Biochemist: The target is subunit IIB of a PTS mannose/fructose/sorbose transporter from Bacillota, possibly just one domain of it: MKHIRIDNRLIHGQVAAAWKNNIGADAIIVCNDDVAKDPIQKMVLPMAAQGSKVLVFSINELIEYDKKNPNETKFVICKFASDCLQLLEKGIEVEEVNIGNQAPVLNTDYVMVNGFVAATKEDAVTYRKIAKYRNGKLPCQVVPTRPVEDFLELLEKAGL

The starting design is a 78-residue minibinder: QSYFEMMELLYEIENRDFDFEEVVEMVRYLIEIYRSGGKEDDELFIYVMEQLYEYVKENFDPEEREEFVEVVAELIQQ

Structure prediction before any mutation:
């Protein structure tokens, strides 16, 4: 895969479209098991994609799609860090993983790591496992034209 | 404008009881305000639609749930 973005919003049209175009993908691929089972979300996500083609897959469906389309440039949005980790654990090769967005949930142990990403201690464990597949590198970048941050450094600064 | 209208829908979903026809009208209204609002509220639109579907799953029988999915598909095509 060319690029996996972790973004709990899935398709925020301007952000998702900017990344898709920067990467040179024909489609926005959404990957999450619960979203893939939801007929309503599958119908409304394309409405938010501002004319971009949308494909929605479970973890296993995306693995099969990748095998059948090995030369396609793929831009994937995972809802959670755990979706990305499962893909990597199942042997998916990826050029870049980008930490995009996670809104905090009120009355929970979420801690703001920067202006866009909240994380729990459990999330931090997951992010560090992803980093092992990435040679210790986890870029965090909102849109292609904005600065890249080192997400592991941000986690450490937040006490995670 | 559309942000506040979507937030009012969330409040209504949590604080009132609705029959099937009323839920369908809420979906129609949500699609209309989203389309007129220029898509800046993508995340909120998807979230409100999810909450309406959760309401349907909790309060209506399986046949009505299937009808809801078909109605949403139809409304999106308009």
């Amino acid at each position: 895969m060319k690029h996996i973005r972790i973004d709990n919003r899935l398709i925020h049209g301007q952000v998702a479209a900017a990344w898709k175009n920067n990467i040179g993908a024909d489609a926005i691929i959404v990957c999450n098991d619960d979203v893939a089972k939801d007929p309503i979300q599958k119908m409304v996500l394309p409405m938010a994609a501002q004319g971009s083609k949308v494909l929605v897959f479970s973890i296993n469906e995306l693995i099969e799609y990748d095998k059948k389309n090995p030369n396609e440039t793929k831009f994937v949005i995972c809802k959670f860090a755990s979706d990305c980790l499962q893909l990597l654990e199942k042997g998916i090769e990826v050029e870049e993983v980008n930490i995009g967005n996670q809104a905090p949930v009120l009355n929970t142990d979420y801690v703001m790591v920067n202006g866009f990403v909240a994380a729990t201690k459990e999330d931090a464990v997951t992010y560090r496992k992803i980093a092992k597949y990435r040679n210790g590198k986890l870029p965090c970048q909102v849109v292609p034209t904005r600065p890249v941050e080192d997400f592991l450094e941000l986690l450490e600064k937040a006490g995670l | 404008q559309s942000y506040f209208e979507m937030m009012e829908l969330l409040y209504e979903i949590e604080n009132r009881d609705f029959d099937f026809e009323e839920v369908v009208e809420m979906v129609r209204y949500l699609i209309e305000i989203y389309r007129s609002g220029g898509k800046e509220d993508d995340e909120l639109f998807i979230y409100v639609m999810e909450q309406l579907y959760e309401y349907v799953k909790e309060n209506f029988d399986p046949e009505e749930r299937e009808e809801f999915v078909e109605v949403v598909a139809e409304l999106i095509q308009q």

How does it sit?

Structural biologist: Its third and fourth helices cover a hydrophobic target helix bearing Pro39, Ile40, Met43, Val44, Met47 and Ala48. Binder Tyr34 reaches in from helix 2, and binder Asp42 hydrogen-bonds to the backbone of Gly13 in a target loop. All structures and outcomes here are computed predictions, not measurements. Each variant is built on and compared with the template, the best design so far.

Biochemist: Take F45S with A73E. Binder Phe45 touches target Val44 and Met47, and binder Ala73 touches target Met43.

Structural biologist: The pair is predicted to be strongly deleterious, and no reliable pose emerges. Polar side chains probably suit this greasy surface poorly.

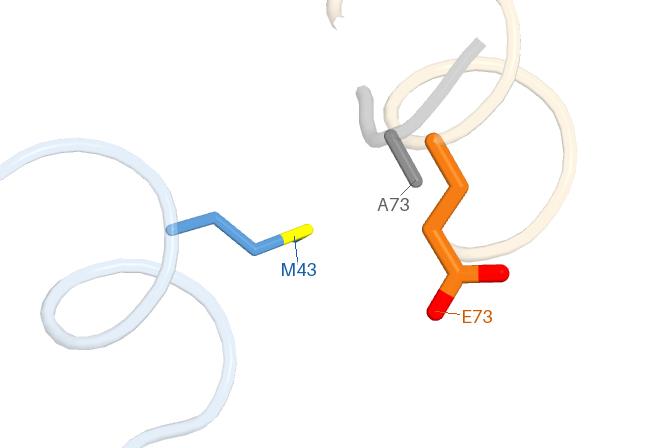
A73E is overlaid on the earlier pose near target Met43, with the old side chain gray, the new one orange and target residues blue. Here and below, any dashes link polar atoms that lie close in one sampled model; a bond that most other predictions lack is treated as absent in the text.

Biochemist: What about Y34I and E50R? The original residues contact target Met47 and Gln41, respectively.

Structural biologist: The predicted effect is strongly negative. The binder cannot be placed with confidence, so contacts offer no explanation.

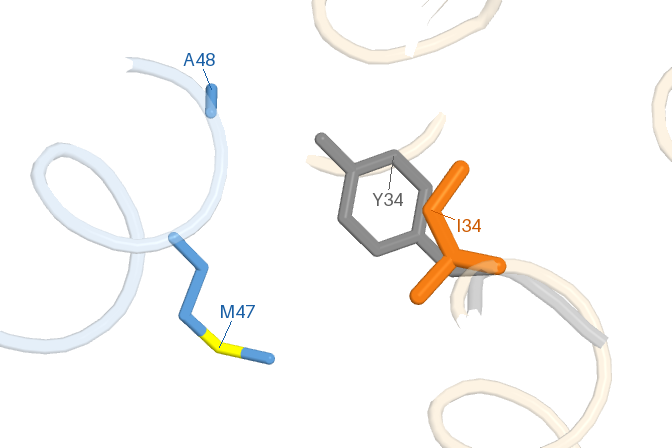
Y34I is overlaid on the earlier pose beside target Met47 and Ala48.

Biochemist: And I46L with F68A, where isoleucine meets target Val44 and phenylalanine meets target Ile40?

Structural biologist: That is predicted to be strongly deleterious, with an uncertain pose. Losing the ring may leave a hollow, though the leucine could also matter.

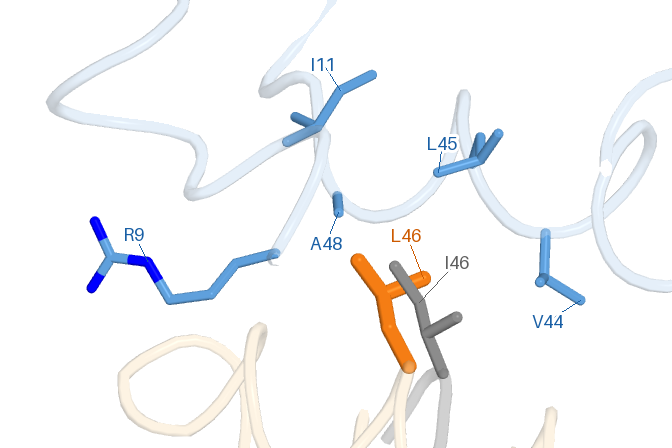
I46L is shown with target residues including Val44, Leu45 and Ala48.

Biochemist: D42P and Y53W both lie in helix 3. The aspartate touches target Gly13 and Ala48, the tyrosine target Asp38, Pro39 and Ile40.

Structural biologist: They are predicted to be beneficial, and both enter the template. The tryptophan packs against target Pro39 and Ile40 and hydrogen-bonds to Asp38. The proline keeps target Ala48, while binder Glu43 leaves target Arg9 for His12 and takes over the Gly13 bond. The indole's hydrogen bond may help, as may proline's rigidity near a helix start.

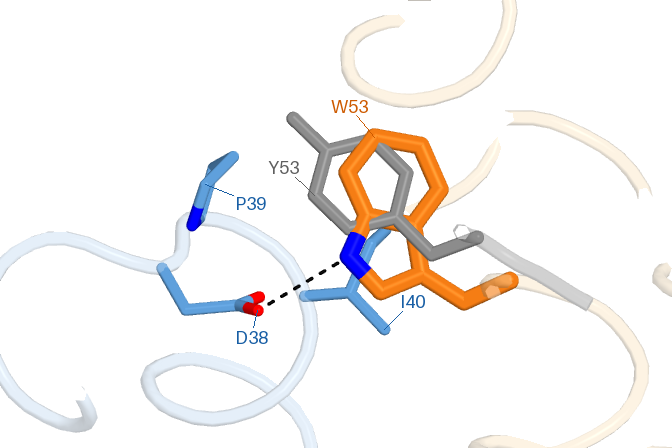
Y53W is shown with target Asp38, Pro39 and Ile40.

Biochemist: How about Y34F and E54K? The tyrosine rests on target Met47 and hydrogen-bonds to its backbone; the glutamate has no lasting target contact.

Structural biologist: This variant is predicted to be neutral, so the template stays. Phenylalanine still covers target Met47, lysine finds no steady partner, and binder Ile46 loses target Val44. The ring seems more important than its hydroxyl.

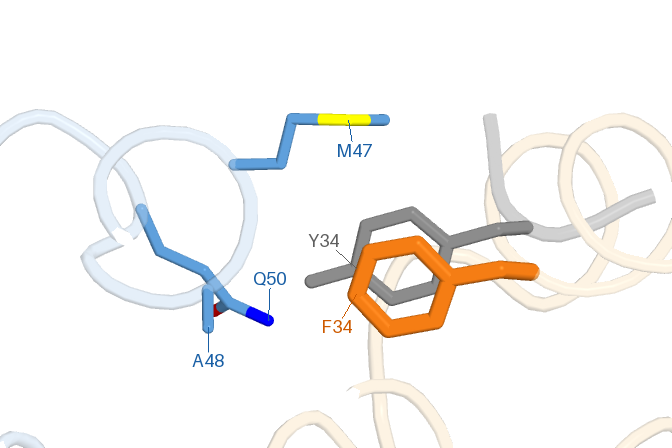
Y34F appears beside target Met47, Ala48 and Gln50.

Biochemist: And K57S with I76M? The lysine grazes target Asp38, and the isoleucine, in helix 4, lies against target Met43 and Met47.

Structural biologist: Also predicted to be neutral, and not retained. Serine makes no stable contact, and methionine keeps only target Met47, which binder Pro42 now touches too. Binder Tyr34 loses its hydrogen bond and binder Met49 loses target Val44, so the interface apparently tolerates some rearrangement.

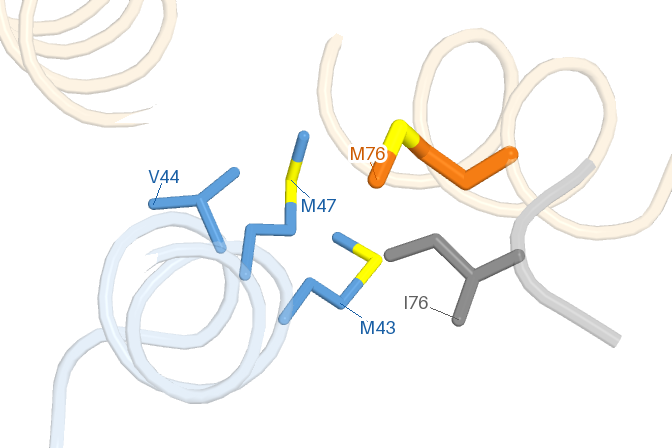
I76M appears with target Met43, Val44 and Met47.

Biochemist: What of Y34I with I46W? Binder Tyr34 holds target Met47, and binder Ile46 sits against target Val44 and Ala48.

Structural biologist: Together they have a strongly negative predicted effect. The new isoleucine only skims target Met47 and Gln50. Tryptophan reaches target Gln41, Val44 and Leu45, but binder Met49 loses target Ile40. Either the added bulk or the missing tyrosine could be responsible.

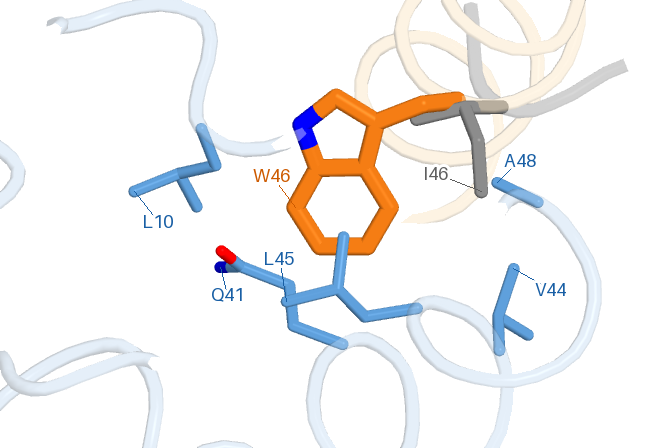
I46W is shown with target residues including Gln41, Val44 and Leu45.

Biochemist: Consider R35L and F45Y. The arginine brushes target Met47, and the phenylalanine covers target Val44 and Met47.

Structural biologist: These are predicted to be deleterious. Leucine remains peripheral, and tyrosine loses target Val44, perhaps because its hydroxyl fits badly among nonpolar neighbors.

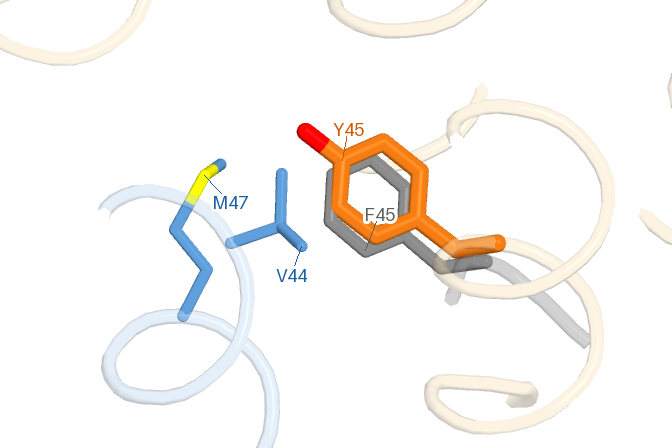
F45Y appears beside target Val44 and Met47.

Biochemist: What happens with W53Y and F68R? The tryptophan spans target Asp38 to Ile40, and the phenylalanine adjoins target Ile40.

Structural biologist: The predicted effect is strongly negative, with no dependable pose. Tyrosine is compatible with the starting pose, so I suspect the cost of burying arginine's charge.

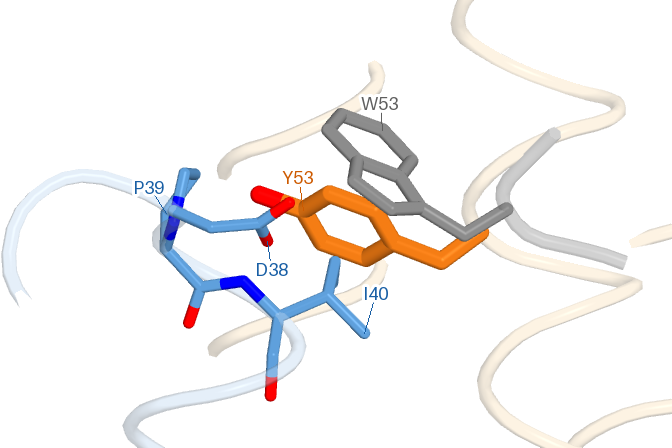
W53Y is overlaid on the earlier pose with target Asp38, Pro39 and Ile40.

Biochemist: And E50T with V69Y? The glutamate hardly reaches target Gln41, while the valine nestles against target Pro39 and Ile40.

Structural biologist: This combination is predicted to be strongly deleterious. Threonine stays marginal, tyrosine trades target Ile40 for Met43, and binder Glu43 switches its hydrogen bond from target Gly13 to His12. The large ring may shift the binder.

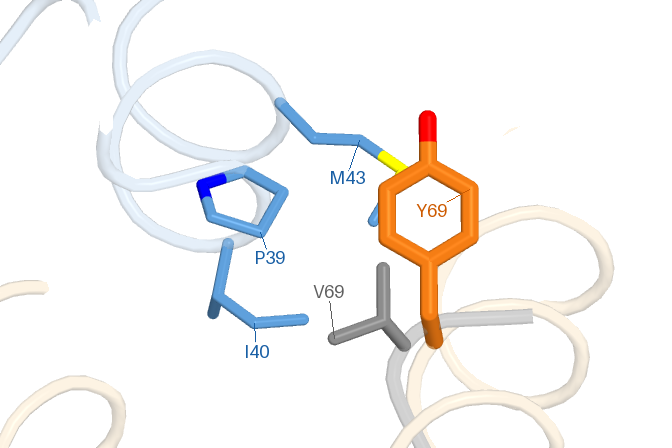
V69Y is shown with target Pro39, Ile40 and Met43.

Biochemist: Suppose that valine changes through V69M, alongside I31V, whose isoleucine lightly touches target Met47.

Structural biologist: The predicted effect is negative. Methionine keeps the valine's partners, but binder Val31 has no steady contact and binder Ile76 loses target Met43. A longer side chain might disturb how helix 4 sits.

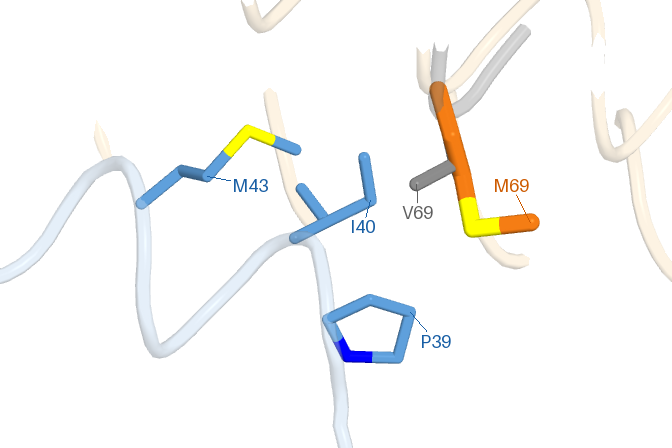
V69M appears with target Pro39, Ile40 and Met43.

Biochemist: Y34L and F45Y change two rings that lie on target Met47, the second also on Val44. What follows?

Structural biologist: They are predicted to be deleterious. Leucine touches target Met47 without the hydrogen bond, binder Tyr45 has no stable contact, and binder Met49 loses target Ile40. Packing around the target helix seems to loosen.

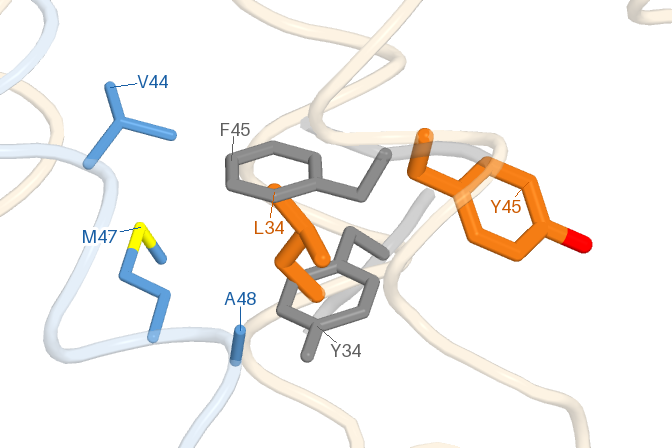
Y34L and F45Y are shown with target Val44, Met47 and Ala48.

Biochemist: What about Y34V, again at target Met47, with E43M? That glutamate touches target His12 and bonds to the Gly13 backbone.

Structural biologist: Here the predicted effect is negative. Valine scarcely reaches target Met47. Methionine lies against target Arg9 and His12 without the backbone bond. Both losses plausibly contribute.

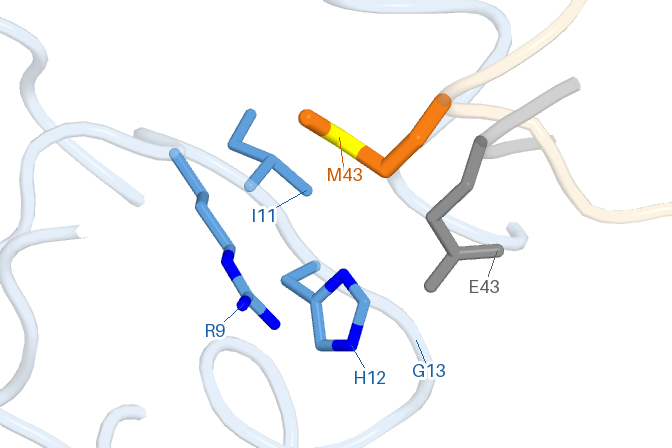
E43M appears with target Arg9, Ile11, His12 and Gly13.

Biochemist: And E43D with I46V, changing that same loop contact and the isoleucine on target Val44 and Ala48?

Structural biologist: The predicted effect is positive, and this becomes the template. Aspartate keeps the glutamate's contacts and adds a hydrogen bond to target His12, while valine retains only target Val44. The shorter carboxylate may fit the loop better, though neither mutation is tested alone.

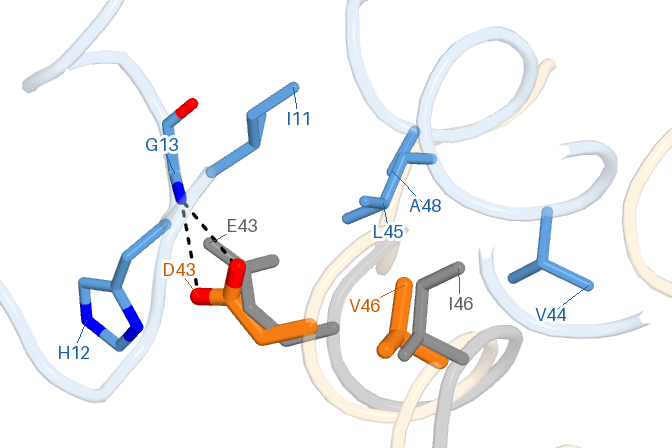
E43D and I46V are shown with target residues including His12, Gly13 and Val44.

Biochemist: How do D43E and W53A fare? The aspartate bonds to target His12 and Gly13, and the tryptophan covers target Asp38 through Ile40.

Structural biologist: They are predicted to be strongly deleterious. Glutamate holds target His12 but not Gly13, and alanine reaches only target Ile40. Binder Lys57 loses the template's salt bridge to target Asp38, and binder Tyr34 its packing against target Met47. Since earlier templates accommodate glutamate, removing the indole is probably the larger cost.

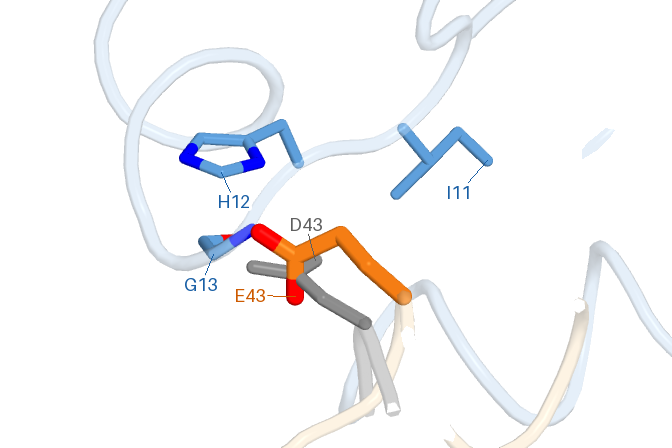
D43E appears beside target Ile11, His12 and Gly13.

Biochemist: Take Y34R and V69I, replacing the tyrosine on target Met47 and the valine on target Pro39 and Ile40.

Structural biologist: Their predicted effect is negative. Arginine preserves the backbone bond to target Met47 but not the packing, and isoleucine keeps the valine's partners. This again suggests the ring matters, although isoleucine may also crowd its site.

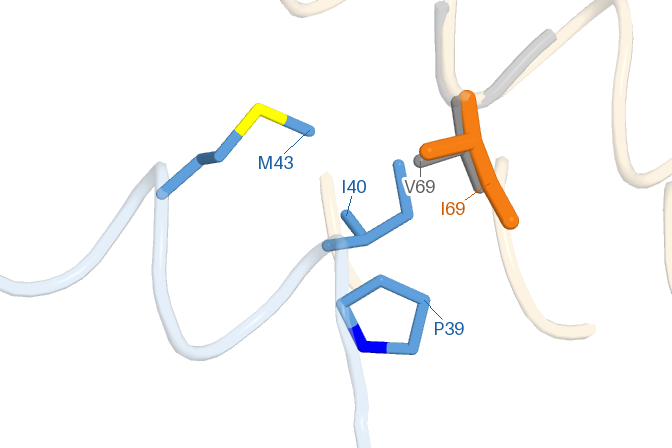
V69I is shown with target Pro39, Ile40 and Met43.

Biochemist: What about K39R and D43S? The lysine, in a binder loop, bonds through its backbone to target Gln50, and the aspartate engages target His12 and Gly13.

Structural biologist: The variant is predicted to be deleterious. Those contacts all persist, so they do not explain it.

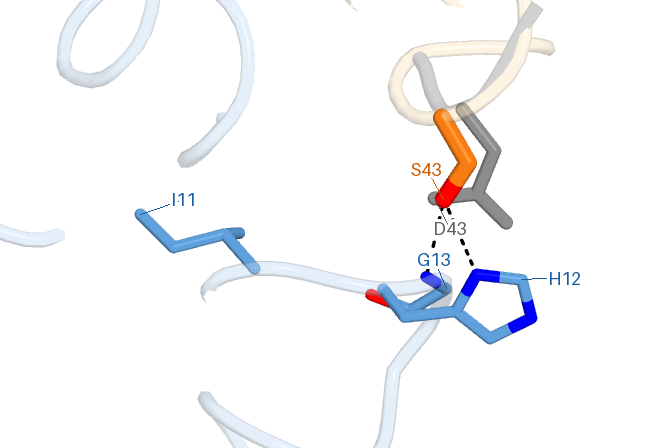
D43S appears with target Ile11, His12 and Gly13.

Biochemist: And K57M with V72A? The lysine pairs with target Asp38, and the valine touches target Ile40 and Met43.

Structural biologist: The predicted effect is strongly negative, leaving no trustworthy pose. Methionine cannot form a salt bridge and alanine fills less space, so both could contribute.

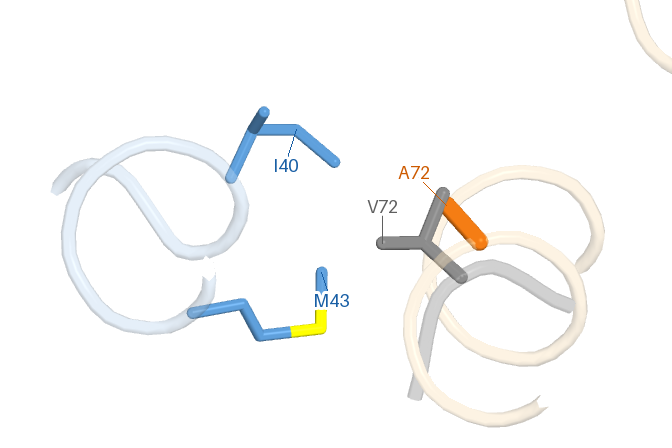
V72A is shown with target Ile40 and Met43.

Biochemist: Which design comes out best overall?

Structural biologist: The one carrying D42P, E43D, I46V and Y53W, whose combined predicted effect relative to the start is strongly positive: QSYFEMMELLYEIENRDFDFEEVVEMVRYLIEIYRSGGKEDPDLFVYVMEQLWEYVKENFDPEEREEFVEVVAELIQQ

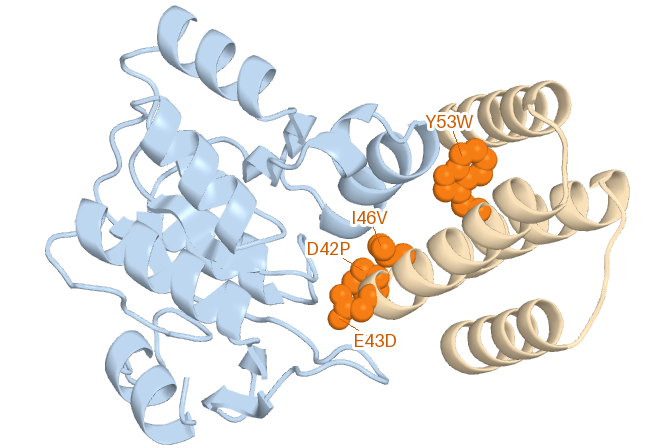
The whole final complex shows the target in pale blue, the binder in pale orange and side chains changed from the start as orange spheres.

Biochemist: So what does this target want from a binder?

Structural biologist: The predictions favor a close-fitting hydrophobic face over the target helix, supplied by binder Phe45, Val46, Met49, Phe68, Val69, Val72, Ala73 and Ile76, with methionine tolerated at 76. They also favor an aromatic ring at binder position 34 against target Met47, and proline at 42 beside target Ala48.

At the edges, they favor polar anchors: binder Asp43 for target His12 and Gly13, and binder Trp53 and Lys57 for target Asp38. They disfavor putting charges or hydroxyls into the hydrophobic face, shrinking binder positions 53, 68 or 72 to alanine, and enlarging 46 or 69. Because the mutations come in pairs, each single-position preference remains an inference.